The target is an immunoglobulin V-set domain-containing protein from the sea cucumber Holothuria leucospilota, and the sequence used here may be a single domain of it. The site is an aromatic-rich face of its beta sheet, bordered by polar loops. The binder is a 120-residue nanobody (VHH), numbered sequentially rather than by an antibody scheme. All structures here are modeled, so every effect on binding is a prediction, not a measurement.

Target sequence: MCEHRQYLELGKSGIISCSFQEGFFGVFWFNTTNYRSEEPILHFTQSSKTGVGYTSGEYDVLENGSLVIINVTFQHETSFTVAYFQSQRDAALYYDVKVVVLGR

Starting nanobody: QVQLQESGGGLVQAGGSLRLSCAASGSLDDYDAVGWYRQAPGKEREQVAGILSFGYPLYADSVKGRFTISRDNDTVYLQMNSLKPEDTAVYYCAAQIFRRGDNPESKTYWGQGTQVTVSS

A model of the two together, with the target as the first chain:
Amino acid sequence: MCEHRQYLELGKSGIISCSFQEGFFGVFWFNTTNYRSEEPILHFTQSSKTGVGYTSGEYDVLENGSLVIINVTFQHETSFTVAYFQSQRDAALYYDVKVVVLGR
Amino acid sequence: QVQLQESGGGLVQAGGSLRLSCAASGSLDDYDAVGWYRQAPGKEREQVAGILSFGYPLYADSVKGRFTISRDNDTVYLQMNSLKPEDTAVYYCAAQIFRRGDNPESKTYWGQGTQVTVSS
Repeated sequence: MCEHRQYLELGKSGIISCSFQEGFFGVFWFNTTNYRSEEPILHFTQSSKTGVGYTSGEYDVLENGSLVIINVTFQHETSFTVAYFQSQRDAALYYDVKVVVLGR
Repeated sequence: QVQLQESGGGLVQAGGSLRLSCAASGSLDDYDAVGWYRQAPGKEREQVAGILSFGYPLYADSVKGRFTISRDNDTVYLQMNSLKPEDTAVYYCAAQIFRRGDNPESKTYWGQGTQVTVSS
């Protein structure tokens, strides 16, 4: 479960918070809602972190599956999608989160 | 609606290999996952392997290291190596649309199935 709208502060580290059931298989984060035509920015499966958003240092992920934006800019004021898998055998659940960047 | 046609099933000795194919009547880009399920007599249908829209493969523990899923355009393949009698089942191709957070139901579209029989 992720709140549909979340507010992050410009120039700070920010967290897109989600509540996933403990022991989940994995999450895949997208910086778009058009996820079928895009690669995830971050793959988090069984504690393994991969993806260009992770290796570039722009994003991280918490053990609970929440996305970290290392340095929030106005380019992060967009909609993100997370594909959440409780297990490999279950259908995923998809959540969209609109990020609003607060700043001066 | 997509229509799915499986092929490549048959009889093989234990330790042998088979390659299953699934041809789709439409674009598989419209689905969140495509893959393979199987059902043995008297058992429930179970997921074998899947491939997500962005190319990430998923495998059941019982087939990891032996089976490989791949996709080429609107055709999905299952390479099955080191086959065991326990792999005997009808194999079904599936295309899935996953549930979104508010409450849309997931949908699964099934092929007609292809029989795989592994003799000891």

In the starting design, CDR2 covers the target's Phe25, Phe28, Phe30 and Phe85. CDR3 runs along the target strand carrying Tyr94 and Asp96, and CDR1 meets the target loop carrying Tyr35 and Arg36. Each step edits the template, meaning the best design so far, and is compared with it.

## Step 1: Y59S/F98L

For the Y59S/F98L variant, the interface with the target is predicted to bind far worse. In the template, the backbone of Tyr59 in CDR2 hydrogen-bonds to the target's Gln88, and Phe98 in CDR3 rests on the target's Phe85, Ala91, Ala92 and Tyr94. Both rings give way to smaller side chains, which may cost packing or loop support. The variant has no reliable pose to show which, and the template stays.

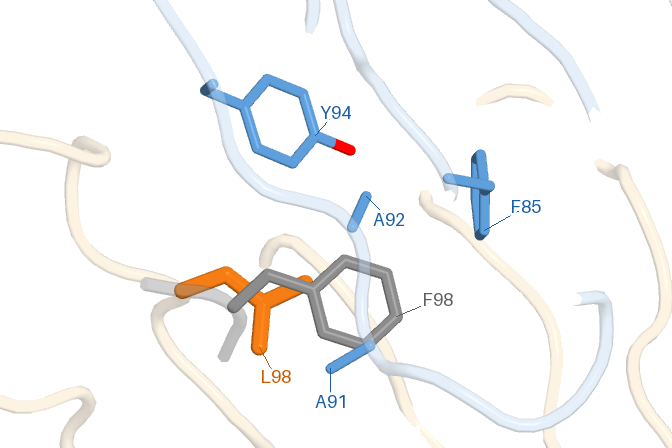
F98L beside the target's Phe85, Ala91, Ala92 and Tyr94, with the old side chain in gray, the new one in orange and target residues in blue. In every panel, a dashed line is a polar contact in that particular model; the text counts only contacts that most of the models share.

## Step 2: F98D/S106V

With F98D/S106V, affinity for the target will probably stay put. Asp98 loses the ring's contact with the target's Phe85, but still lies against Ala91, Ala92 and Tyr94 and hydrogen-bonds to the Ala92 backbone. Binder Arg99 also gains a backbone bond to that alanine. Further along CDR3, Val106 reaches the target's Ala91, where serine made no lasting contact. The gains may simply offset the lost aromatic packing, and neither edit is kept.

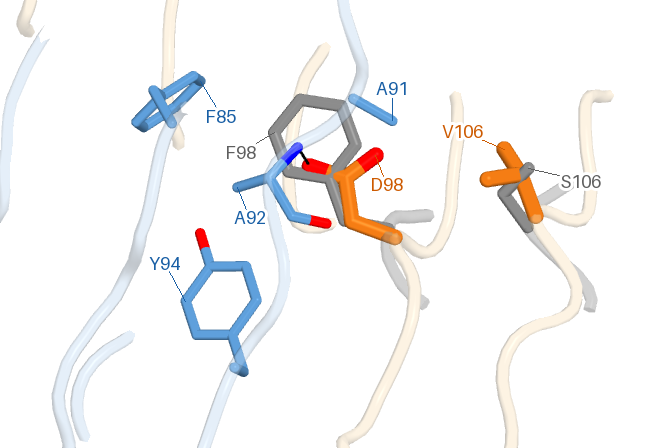
F98D/S106V with the target's Phe85, Ala91, Ala92 and Tyr94.

## Step 3: Y56W/R100P

As long as Y56W/R100P is included, the binder is expected to underperform the template. Tyr56 in CDR2 sits against the target's Phe25 and Phe28. Arg100 in CDR3 hydrogen-bonds to the target's Tyr35, leans on Tyr94 and forms a salt bridge with Asp96. Proline cannot supply those polar interactions, and tryptophan may be too bulky for its spot. The variant's placement is uncertain, so both explanations are tentative. The template is unchanged.

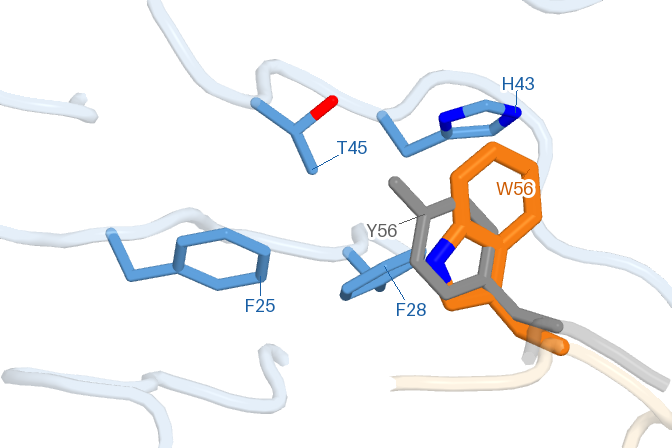
Y56W with the target's Phe25, Phe28, His43 and Thr45.

## Step 4: D32N/G101P

Within the binder, the D32N/G101P change sharply decreases predicted affinity. Asp32 in CDR1 forms a salt bridge with the target's Arg36, hydrogen-bonds to Tyr35 and touches Tyr94. Gly101 in CDR3 pairs backbone to backbone with that same Tyr94. Asparagine removes the charge, while proline lacks an amide hydrogen and restricts the backbone. Either could explain the loss, but no dependable pose emerges. Both edits are dropped.

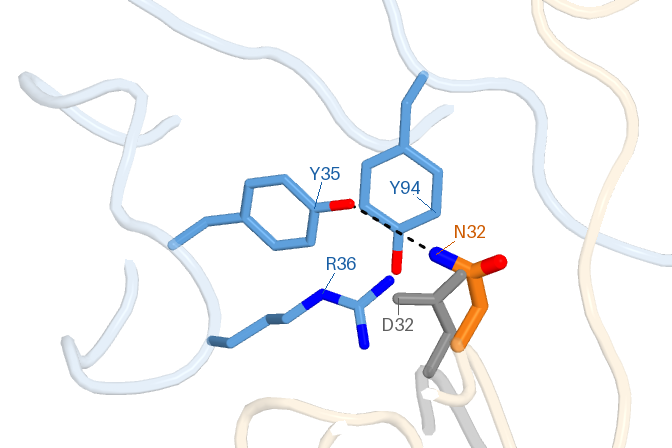
D32N with the target's Tyr35, Arg36 and Tyr94.

## Step 5: L52Y/F98D/R99G

Modeled affinity following L52Y/F98D/R99G turns out higher. Tyr52 in CDR2 keeps leucine's contact with the target's Phe85 and also reaches Ala92, hydrogen-bonding to its backbone. Asp98 bonds to that backbone too and lies against Ala92 and Tyr94, giving up the target's Phe85 and Ala91. Gly99 loses arginine's contact with the target's Leu93 but retains the backbone pairing with Tyr94.

Elsewhere, binder Phe54 extends onto the target's Ala83 and Phe85, and binder Asp61 forms a salt bridge with the target's Arg89. The loops appear to settle more closely onto the sheet, though no single edit can take the credit. This variant becomes the template.

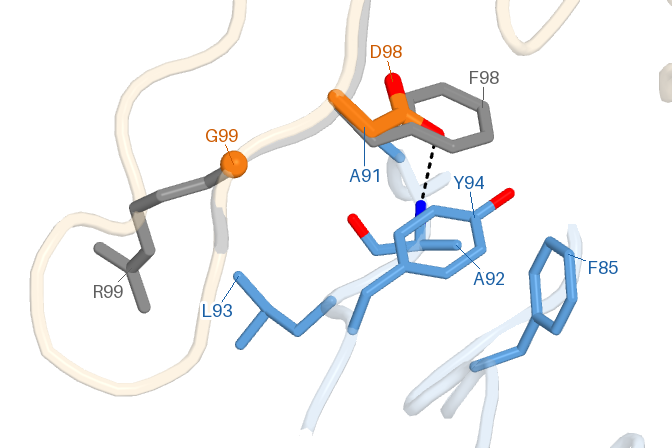
F98D/R99G with the target's Phe85, Ala91, Ala92, Leu93 and Tyr94.

## Step 6: Y31N/Y56I

The Y31N/Y56I variant is predicted to bind far worse. Tyr31 in CDR1 only grazes the target's Arg36, whereas Tyr56 lies against the target's Phe25 and Phe28. Branched isoleucine may fit those rings less well than a flat tyrosine, or Tyr31 may help shape its own loop. The model cannot place the variant with confidence, and the template stands.

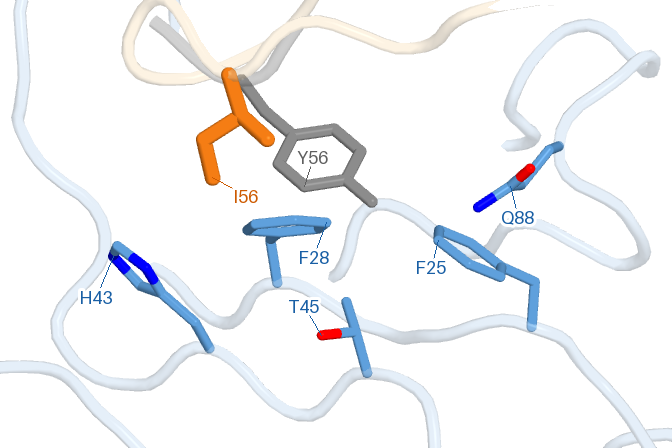
Y56I, overlaid on the template's pose, with the target's Phe25, Phe28, His43, Thr45 and Gln88.

## Step 7: D30E/R100T/G101H

With D30E/R100T/G101H, affinity will probably fall steeply. Asp30 in CDR1 bonds to the target's Arg36 through its backbone, which glutamate could in principle also do. Threonine, however, is too short and uncharged to reproduce Arg100's salt bridge with the target's Asp96, and histidine adds bulk where Gly101 pairs with the target's Tyr94. The CDR3 edits are plausible causes, though there is no trustworthy pose to check. None of the edits is kept.

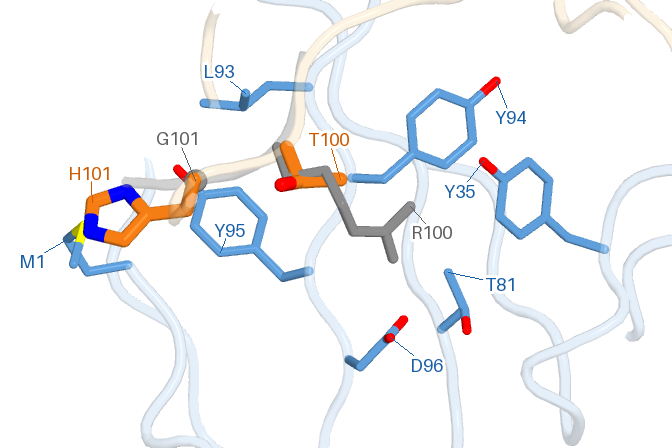
R100T/G101H with the target's Tyr35, Leu93, Tyr94, Tyr95 and Asp96.

## Step 8: D32R/F54E

As long as D32R/F54E is included, the binder is expected to fall far behind the template. Arg32 puts a positive charge where aspartate paired with the target's Arg36. Glu54 puts a carboxylate where phenylalanine filled a hydrophobic patch formed by the target's Phe28, Phe30, Pro40, Ala83 and Phe85. Charge repulsion and the cost of burying an acid are both likely penalties, although the binding mode is unresolved. The template stays.

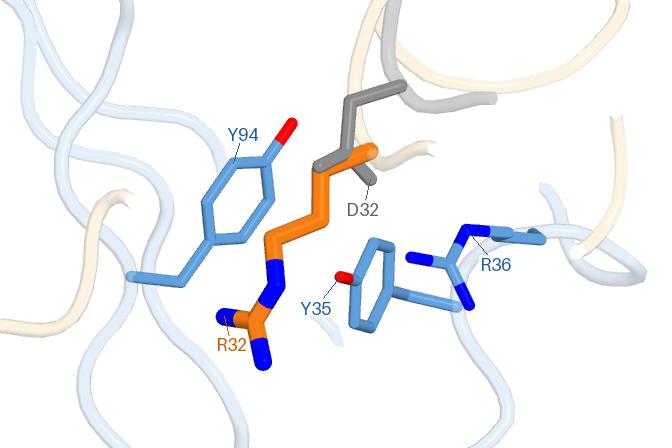
D32R with the target's Tyr35, Arg36 and Tyr94.

## Step 9: F54L/G101S

The F54L/G101S change greatly decreases the binder's computed affinity. Leucine is still hydrophobic, but offers less flat surface than Phe54 to the patch around the target's Phe28 and Phe30. Serine may disfavor the backbone shape with which Gly101 meets the target's Tyr94. Even these mild substitutions leave the variant without a convincing pose, and both are discarded.

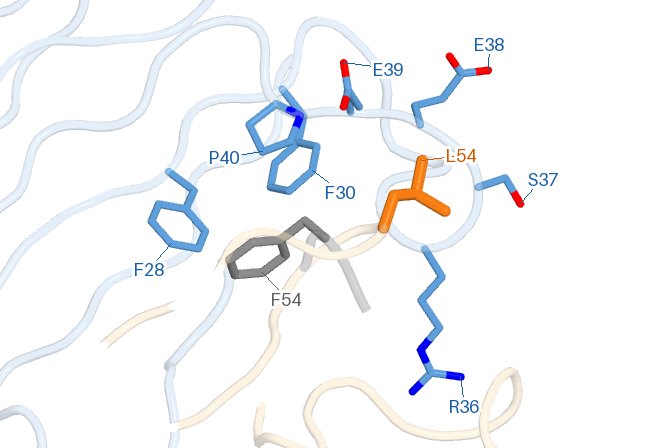
F54L with the target's Phe28, Phe30, Arg36 and Pro40.

## Step 10: F54M/D98Y/G101M

Predicted affinity following F54M/D98Y/G101M turns out much lower. Flexible methionine replaces the Phe54 ring on the hydrophobic patch. Tyrosine replaces the small Asp98 that bonds to the target's Ala92 backbone, and another methionine replaces Gly101 beside the target's Tyr94. Poorer packing and a crowded CDR3 are possible, but the pose is too uncertain to tell. The template is retained.

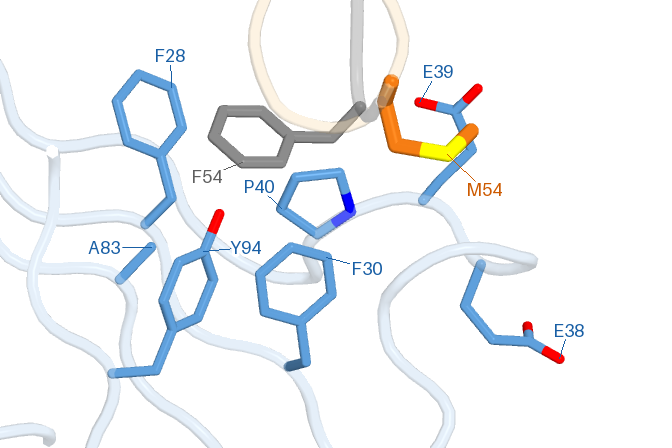
F54M, overlaid on the template's pose, with the target's Phe28, Phe30, Pro40, Ala83 and Tyr94.

## Step 11: Y52L/L58I

For the Y52L/L58I variant, the modeled interface binds about as well as before. Leu52 gives up the target's Ala92 and touches Phe28 and Phe85 instead. In the same loop, Ile58 meets the target's Gln88, where leucine met Phe85. Binder Tyr56 picks up the target's His43, while binder Phe54 loses Ala83 and Phe85, and the salt bridge from binder Asp61 disappears.

The contacts do not readily explain so little change, but Tyr52's hydrogen bond appears dispensable in this combination. The template keeps Tyr52 and Leu58.

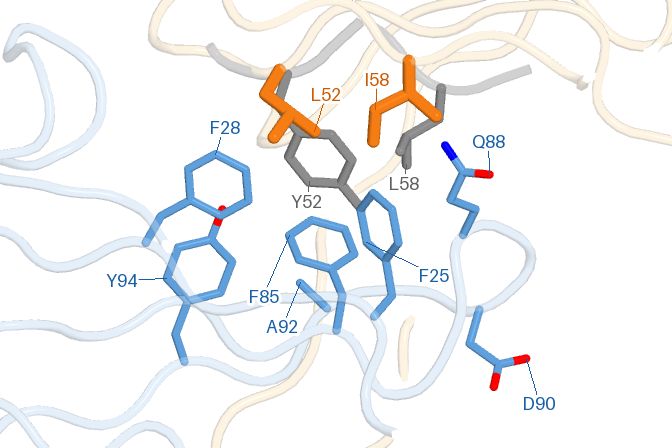
Y52L/L58I with the target's Phe28, Phe85, Gln88 and Ala92.

## Step 12: F54G/G101L

With F54G/G101L, affinity will probably drop a long way. Gly54 leaves the hydrophobic patch and merely brushes the target's Tyr35, Arg36, Glu38 and Glu39. Leu101 preserves the backbone bond to the target's Tyr94 and adds contacts with Met1, Tyr84, Leu93 and Tyr95.

CDR2 rearranges: Tyr52 leaves the target's Ala92 and touches Phe28, Ser53 reaches the target's Phe30, and Tyr56 trades the target's Phe25 for His43. Losing the ring at position 54 is the likelier cause, though it is not isolated. Neither edit carries forward.

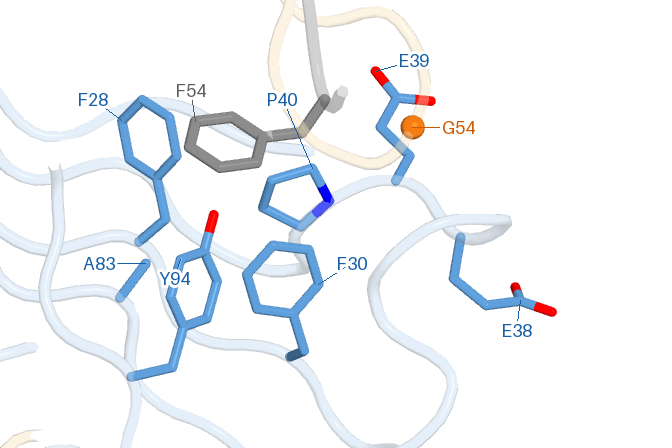
F54G with the target's Phe28, Phe30, Glu38, Glu39 and Pro40.

## Step 13: L58R/Y59F

As long as L58R/Y59F is included, the binder is expected to outbind the template. Arg58 keeps leucine's contact with the target's Phe85, lies along Arg89, and hydrogen-bonds to the backbone of Gln88, Arg89 and Asp90. Arginine suits such a boundary, since its stem can cover a ring while its tip donates to a loop's carbonyls. Tyr59 was by now only skimming the target's Gln88, and Phe59 makes no persistent contact. The contacts point to Arg58, although the edits come as a pair. Both enter the template.

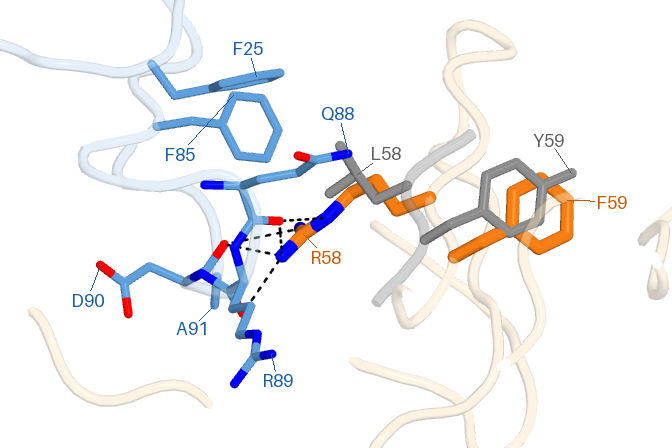
L58R/Y59F with the target's Phe85, Gln88, Arg89 and Asp90.

## Step 14: D98F/G99R

The D98F/G99R change, which restores both starting residues, strongly decreases predicted affinity. Phe98 touches the target's Ala91 and Tyr94 but loses aspartate's hydrogen bond and packing with Ala92. Arg99 only just reaches the target's Tyr94, without the backbone pairing that Gly99 had. Binder Arg100 gains contact with the target's Tyr35, while Arg58 no longer lies along Arg89.

Arg99 did pair with the target strand in the starting design, so the misfit probably depends on the surrounding edits. The template stays.

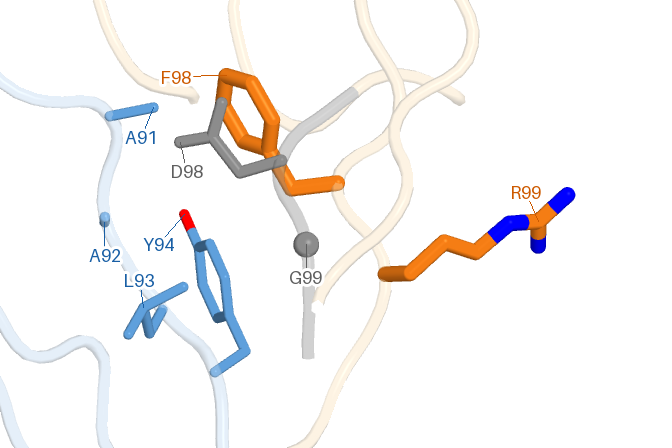
D98F/G99R with the target's Ala91, Ala92, Leu93 and Tyr94.

## Step 15: D98F/G99A

Computed affinity following D98F/G99A turns out much lower. Phe98 again lacks the bond to the target's Ala92, and Ala99 grazes the target's Leu93 and Tyr94 without backbone pairing. Binder Arg58 gains the target's Ala91 but loses its Gln88 bond and Arg89 packing, and binder Arg100 again touches the target's Tyr35.

Since alanine fares like arginine, a long side chain at 99 is unlikely to be the whole problem. Either Phe98 displaces the loop or this arrangement needs glycine at 99. The template keeps Asp98 and Gly99.

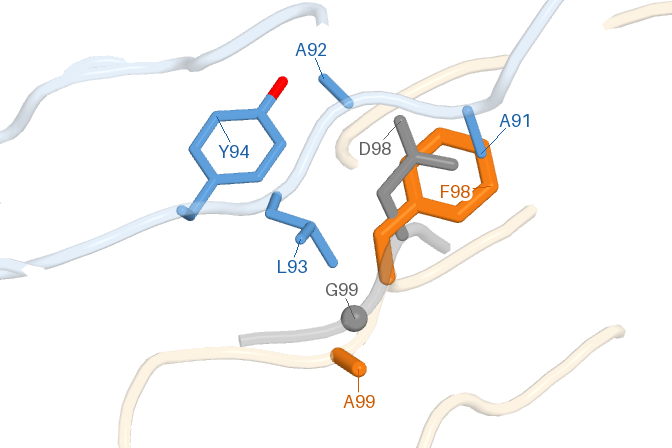
D98F/G99A with the target's Ala91, Ala92, Leu93 and Tyr94.

## Step 16: F54W/R100H

For the F54W/R100H variant, the interface is predicted to bind better. Trp54 holds the target's Phe28, Phe30, Pro40, Ala83 and Phe85, and its larger ring also reaches Tyr94. His100 still rests on that tyrosine and replaces arginine's salt bridge to the target's Asp96 with a hydrogen bond. Binder Tyr56 loses the target's Phe25. Fuller coverage of the patch is a plausible source of the gain, but histidine may contribute too. The variant becomes the template.

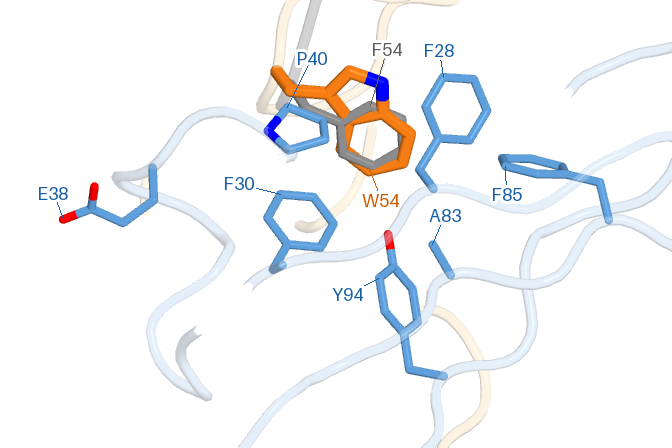
F54W with the target's Phe28, Phe30, Pro40, Ala83, Phe85 and Tyr94.

## Step 17: R58D/D98I/G101F

With R58D/D98I/G101F, affinity will probably decrease sharply. Asp58 cannot donate to backbone carbonyls as arginine did to the target's Gln88 and Asp90. It also loses the target's Phe85 and only skims Gln88 and Arg89. Ile98 retains the target's Tyr94 but loses Ala92, and binder Gly99 stops pairing with the target strand.

Phe101 keeps its backbone bond to the target's Tyr94 and adds Met1 and Tyr95, while His100 gains a hydrogen bond to the target's Tyr35. These additions apparently cannot make up for the losses, and the template stands.

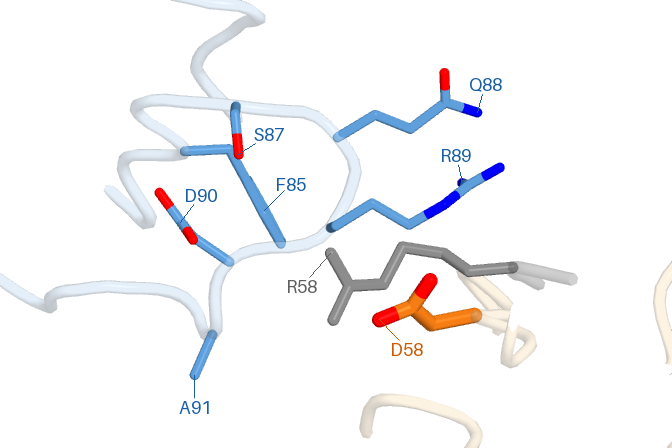
R58D with the target's Phe85, Gln88, Arg89 and Asp90.

## The resulting design

The best design is the template from step 16, which carries L52Y/F54W/L58R/Y59F/F98D/R99G/R100H. It is predicted to bind far better than the starting nanobody, and its interface is modeled with confidence.

Final nanobody: QVQLQESGGGLVQAGGSLRLSCAASGSLDDYDAVGWYRQAPGKEREQVAGIYSWGYPRFADSVKGRFTISRDNDTVYLQMNSLKPEDTAVYYCAAQIDGHGDNPESKTYWGQGTQVTVSS

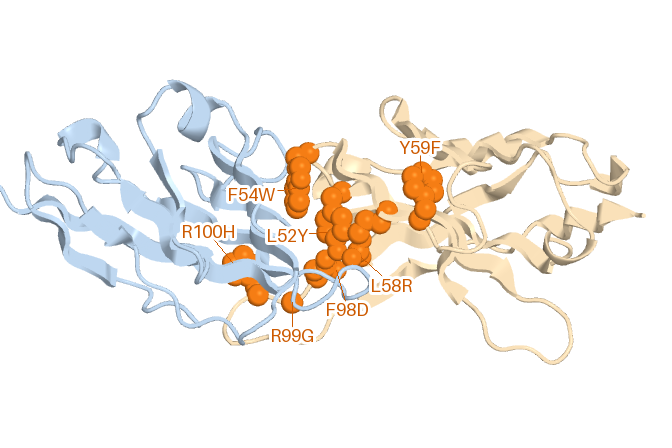
The whole final complex, with the target in pale blue, the binder in pale orange and side chains that differ from the start as orange spheres.

## What this target wants

The predictions favor a large aromatic at binder position 54, covering the target's Phe28, Phe30, Pro40, Ala83 and Phe85, with tryptophan also reaching Tyr94. Tyr56 adds a neighboring ring, and Arg58 links the target's Phe85 to the backbone of the Gln88 to Asp90 loop. Position 52 appears to accept tyrosine or leucine.

In CDR3, they favor close pairing with the target's strand: Asp98 bonding to the Ala92 backbone, Gly99 and Gly101 pairing with Tyr94, and histidine or arginine at 100 facing Asp96. In CDR1, they favor keeping Asp32 against the target's Tyr35 and Arg36, with the Asp30 backbone bond beside it.

The models argue against a nonaromatic residue at 54, an acid at 58, removing the negative charge at 32, bulky residues at 98 once the other edits are in place, and replacing Gly101. Every such edit comes with others, so these cautions rest on combinations rather than isolated effects.